# Side-chain chemistry of a minibinder against an ant glutathione peroxidase

The site on this glutathione peroxidase from Formicidae is built almost entirely of loops, where exposed hydrophobic side chains lie among amides and backbone polar groups. A helical binder must cover the former without depriving the latter of hydrogen bonds. The structures and binding outcomes described here are all computed, and none is measured.

Target sequence: MRIIKFMLPTGFVYLVRNFAVAATMSGNKDYKSANSIYDFTATSIKGEEVPLSNYKGHVCLIVNVASKCGLTATNYKELNELYDEYAESKGLRILAFPCNQFNGQEPGNSEEICSFADRQKVKFDLFEKIDVNGDNTHPLWAYLKKEQGGILGNFIKWNFTKFIVNKEGKVVERHGPNVDPHKLKGSLEKYF

Starting binder, 63 residues: MTKEEVIKRVIELFKEKGFDISKKEKILEEIWEIIKDDIAKSDDPEKLLRVIVKYWAEDYLQQ

Predicted structure:
């Protein structure tokens, strides 16, 4: 019985088990009670666990990305340009999440994705590849979708969907893939 | 595929899922703008169109 094995109550083992269970239980079920993106953790492209409370006080632009999409070149170029313009001057952070769910356009492993990002001279934050729709949706993305629905519903519709998060970790806007990053300047300016 | 052929096929695929979007010009234009470059390069445009329609139709809301 694997569940009973998790319930063996030694002091230190119990604490480690509860932390691991809490991290596992922070999936789709926990997102309904979250107050901000700061209630979540995500894994960087390098495999490091990143508590999103590290982004407190920063306006964040959160985007699902793919390296083999027709939208890729424009989005990566313009995301870099937004970062160059606002990261130091206004504290902008950009959190990019690779996702392979839309026509298989992010097929690579972490090393291949990181190599692509290096060739694009990416300066913003890149995370591990995740799901944004379906049963295995990353908890942050379940929260984002709950907080800001799209035009035809909450599901992420394609690569390069954008969410704007204010300096208090609240999801304030959602923009579809057809909105190029430069078009977001006016929206971002509202929250710096 | 031409823009007109893509839009016609998208409308048909939405109808297969029970939605009539033939008069939703802004939505049809948005779908075209999102996929037009991928359609031009695709070995299987029908698969691409079914994929985008799947995600757009599953939570469809009228505007």

The binder meets the target through helices 2 and 3. Each variant carries one mutation and is compared with the parent sequence, the best design up to that point.

## Along the Ile151–Trp158 loop

Ile27Phe alters a helix 2 residue that rests against the target's Leu152. This variant should bind less avidly than the parent sequence. The ring reaches the target's Ile151, Leu152, Phe155 and Lys157, but binder Trp56 loses Leu152, Val51 loses Trp158 and Glu30 loses Asn178. The added bulk seems to win local contacts at the expense of the wider fit.

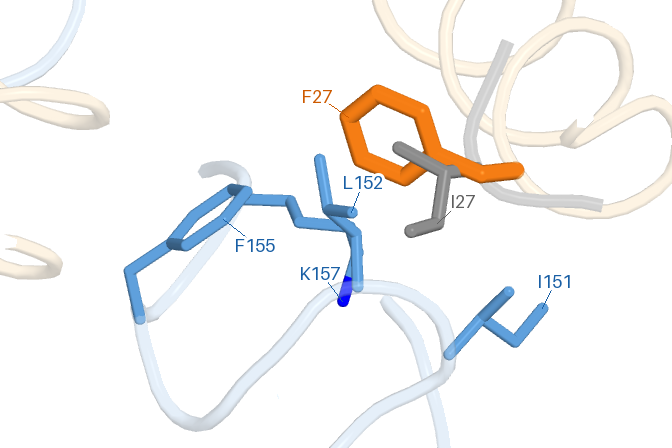
Ile27Phe near Ile151, Leu152, Phe155 and Lys157, with the parent overlaid on the variant's pose; the old side chain is gray, the new one orange and target residues blue. The close-ups each come from a single predicted structure, whose polar contacts are dashed; the text goes by what most predictions agree on, which may be fewer bonds.

Ile35Tyr, also in helix 2, replaces a side chain lying on the target's Trp158. The model suggests that it leaves affinity lower than before. Tyrosine keeps that contact and hydrogen-bonds to the target's Lys157 backbone. However, binder Leu48 and Val51 come away from Trp158, perhaps displaced by the larger ring.

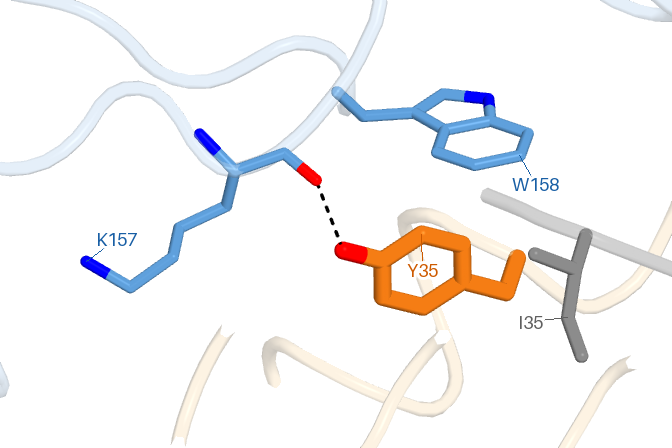
Ile35Tyr beside target Lys157 and Trp158.

Trp56Val shortens a helix 3 residue that contacts the target's Leu152 and Lys157 and hydrogen-bonds to the Lys157 backbone. The binder is predicted to show a loss in affinity. Valine touches only Lys157, and presumably has too little reach to cover Leu152, as well as no side-chain donor.

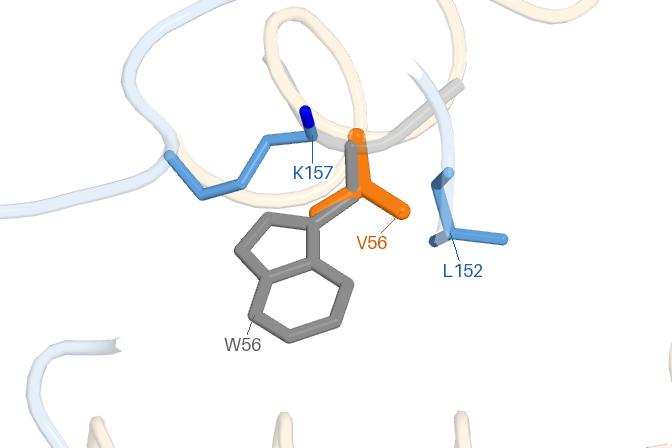
Trp56Val with target Leu152 and Lys157.

## Acidic residues facing Gly70 and Phe155

Asp38 in helix 2 hydrogen-bonds to the target's Gln105 and Gly70 backbone. When the binder is modified by Asp38Met, its predicted affinity falls sharply. No reliable bound arrangement emerges, so the methionine's contacts cannot be described. A thioether is a poor substitute for a carboxylate, and the lost hydrogen bonds may be what positions this helix.

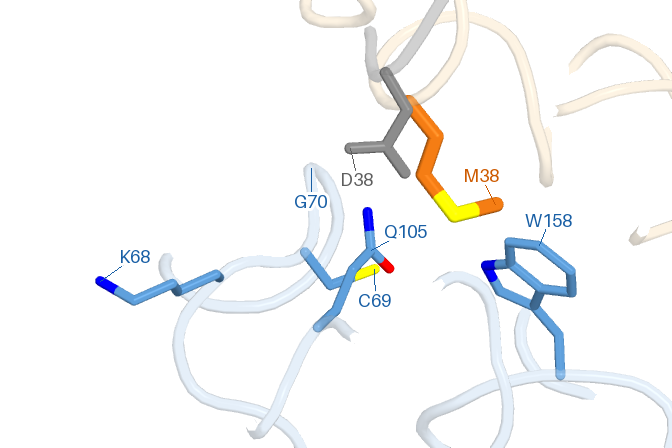
Asp38Met superimposed on the parent's pose, near target Cys69, Gly70 and Gln105.

Asp59 in helix 3 lies against the target's Leu152, Gly153 and Phe155 and hydrogen-bonds to the backbone of Asn154 and Phe155. Where Asp59Gln is made, computed affinity slips. Glutamine retains only the Phe155 contact. A short, charged carboxylate probably meets the loop's backbone NH groups better than a longer, neutral amide can.

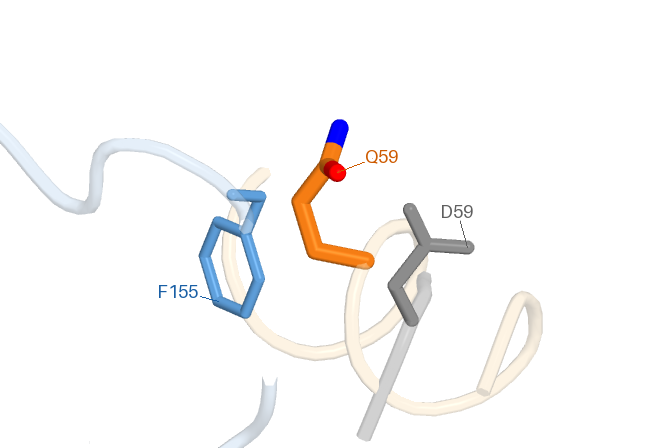
Asp59Gln at target Phe155, with the parent overlaid on the variant's pose.

Glu58Arg reverses the charge of the neighboring binder residue, which touches the target's Phe155. The variant should bind about as avidly as the parent sequence. Arginine also touches Phe155, suggesting that charge matters little here, although the binder's Trp56 loses Leu152 and its Asp59 loses the bond to Asn154. None of the mutations so far is retained.

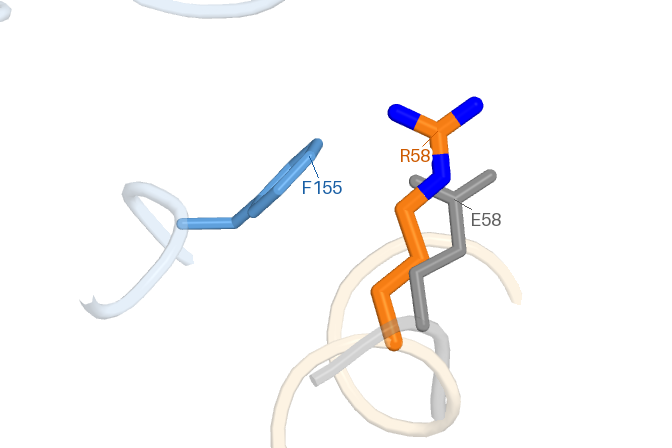
Glu58Arg against target Phe155.

## Between Asn103 and Trp158

Val51Ser changes a helix 3 residue in contact with the target's Asn103 and Trp158. The model suggests that affinity ends up higher than before. Serine keeps both contacts and adds a hydrogen bond to the Asn103 backbone, while binder Lys47 bonds to Asn103 and Tyr55 reaches Phe155. A small hydroxyl appears to satisfy a polar group that valine could only cover. This variant becomes the parent sequence.

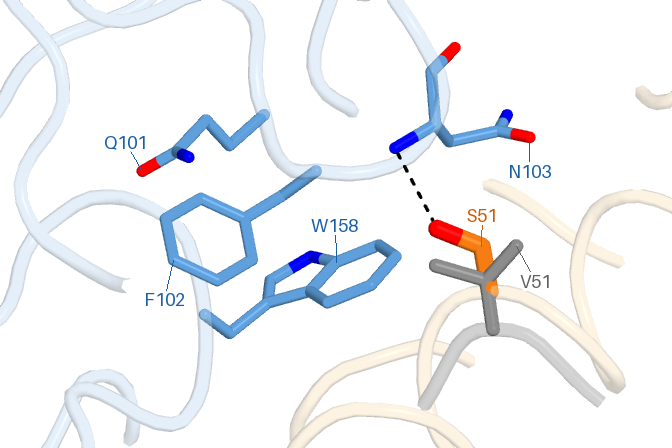
Val51Ser among target Gln101, Phe102, Asn103 and Trp158.

One helical turn earlier, Leu48 also contacts the target's Asn103 and Trp158. After Leu48Phe, the binder is expected to show a large loss in affinity. Phenylalanine touches the same residues, but binder Ile35 and Ser51 lose Trp158, and Lys47 loses its bond to Asn103. The ring likely crowds this junction, and a new bond from binder Tyr55 to the Gln101 backbone does not compensate.

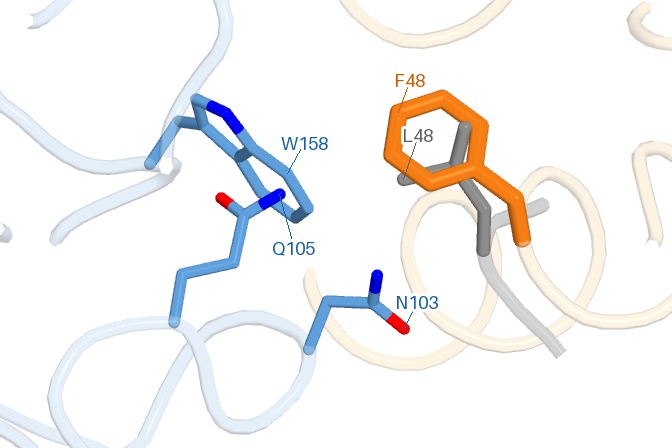
Leu48Phe with target Asn103, Gln105 and Trp158.

Leu48Asn places an amide at the same position between the target's Asn103 and Trp158. Predicted affinity falls. Asparagine hydrogen-bonds to Asn103 but gives up Trp158, and the binder's Lys47 again loses its bond. Together, the two variants suggest that position 48 needs a nonpolar side chain of moderate size.

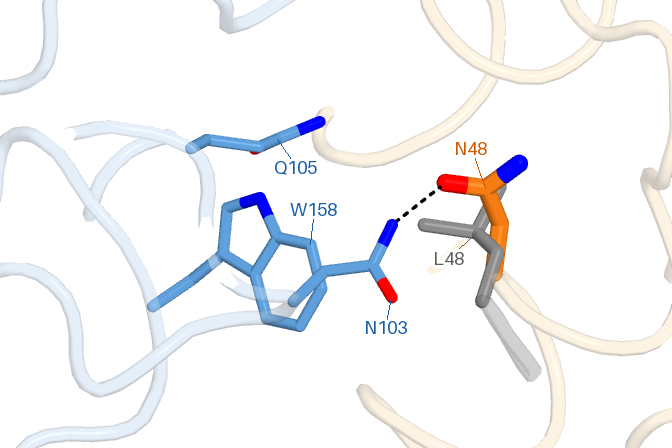
Leu48Asn with target Asn103, Gln105 and Trp158.

## The Asn178 edge and the Trp158 ring

Glu30 in helix 2 rests on the target's Asn178. Where Glu30Asp is made, modelled affinity is essentially preserved. The shorter acid forms a hydrogen bond with Asn178, which may be worth little if water competes for it. Glutamate stays in the parent sequence.

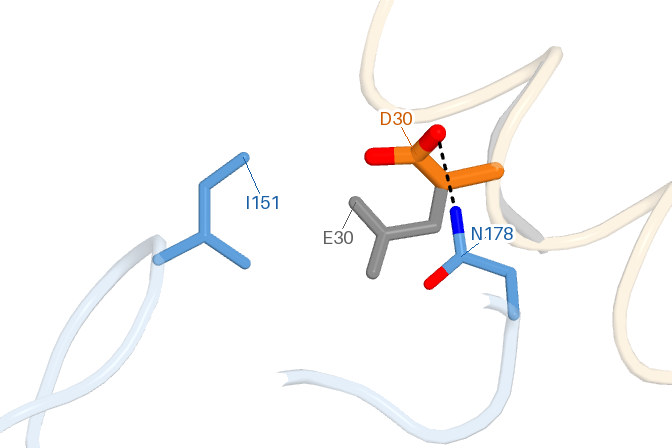
Glu30Asp near target Ile151 and Asn178.

Ile52Ala trims a helix 3 side chain that sits on the target's Trp158. This variant should bind more avidly than the parent sequence. Alanine still touches the indole, and binder Asp59 gains a hydrogen bond to the Gly153 backbone, although Ile27 leaves Leu152 and Asp37 leaves Gly70. Less bulk may let the helix settle better against the loop. The mutation joins Val51Ser in the parent sequence.

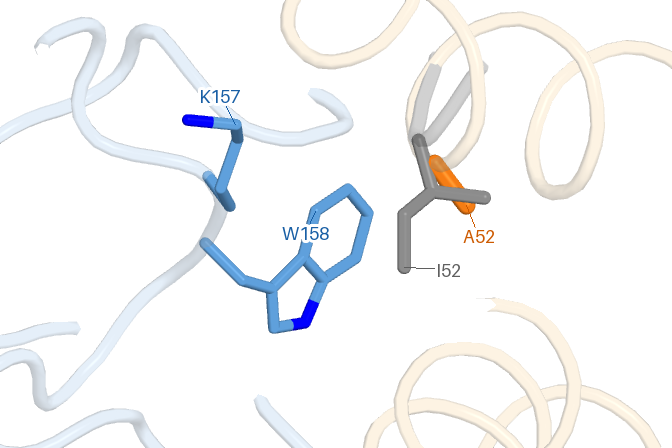
Ile52Ala beside target Lys157 and Trp158.

## Around Ile151 and Phe155

Glu58Asp shortens the helix 3 acid that touches the target's Phe155. The model suggests that affinity stays roughly where it was. Aspartate maintains the contact, as arginine does, so this position seems tolerant of both length and charge. The parent sequence is unchanged.

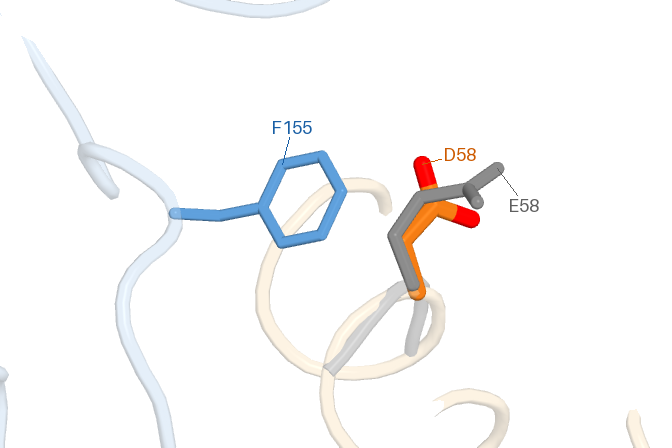
Glu58Asp against target Phe155.

Asp59Tyr removes a carboxylate that now hydrogen-bonds to the target's backbone from Gly153 to Phe155 and forms a salt bridge with Lys157. The binder is predicted to suffer a large loss in affinity. Tyrosine keeps Phe155 but turns toward the target's Asn133 and Gly134, bonding to the Gly134 backbone. As with glutamine, the likely cost is the abandoned network of bonds to the loop.

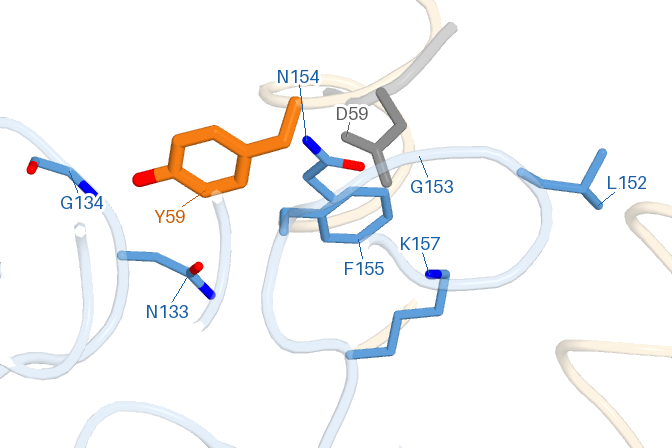
Asp59Tyr with target Asn133, Gly134, Leu152 to Phe155 and Lys157.

In the current parent sequence, Ile27 only grazes the target's Ile151. With Ile27Glu, computed affinity falls. Glutamate finds no consistent partner, while binder Trp56 loses Ile151, Ile34 loses Asn178 and Asp59 loses its bond to Gly153. Direct contacts hardly explain this; since phenylalanine also fares worse, isoleucine may serve to support its neighbors.

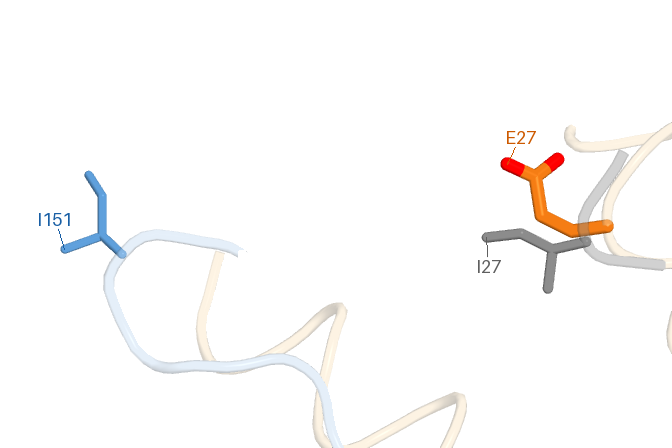
Ile27Glu near target Ile151.

Tyr55 in helix 3 spans the target's Phe102, Asn133 and Phe155. Where Tyr55Leu is made, predicted affinity slips. Leucine keeps both phenylalanines and touches Lys157 but loses Asn133, and binder Lys47 and Ser51 no longer bond to Asn103. The aromatic ring may help hold the helix in register for those bonds.

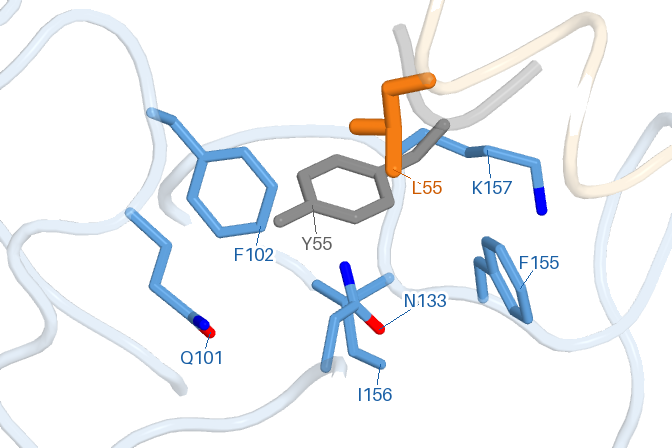
Tyr55Leu among target Phe102, Asn133, Phe155 and Lys157.

## The resulting interface

The best design is Val51Ser/Ile52Ala. Its interface is modelled with confidence, and it is predicted to bind far better than the starting binder.

Final sequence: MTKEEVIKRVIELFKEKGFDISKKEKILEEIWEIIKDDIAKSDDPEKLLRSAVKYWAEDYLQQ

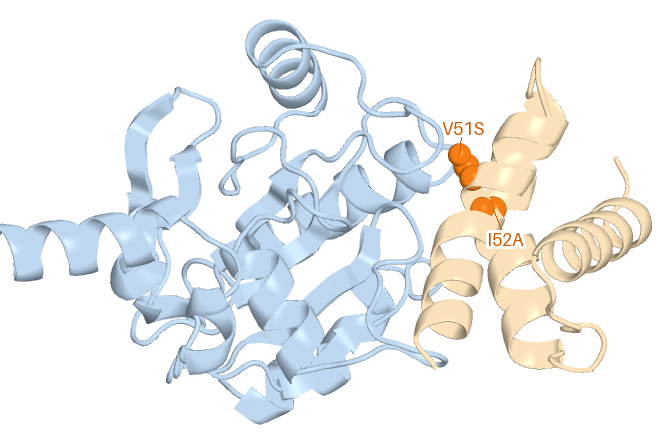
The final complex, with the target pale blue, the binder pale orange and the Ser51 and Ala52 side chains as orange spheres.

The predictions favor a binder anchored by aspartate at position 38, facing the target's Gly70 and Gln105, and at position 59, facing the Gly153–Phe155 backbone and Lys157. Around the target's Trp158, they favor aliphatic Ile35 and Leu48, a small Ala52, and Ser51 with its hydroxyl toward Asn103. Large aromatics are preferred at binder positions 55 and 56, covering Phe102, Phe155 and Leu152. Positions 30 and 58 tolerate the substitutions tried.

The same predictions argue against replacing either anchoring aspartate, introducing rings at positions 27, 35 or 48, making 27 or 48 polar, or shrinking 55 or 56. An added hydrogen bond appears to help only when the surrounding packing is largely kept.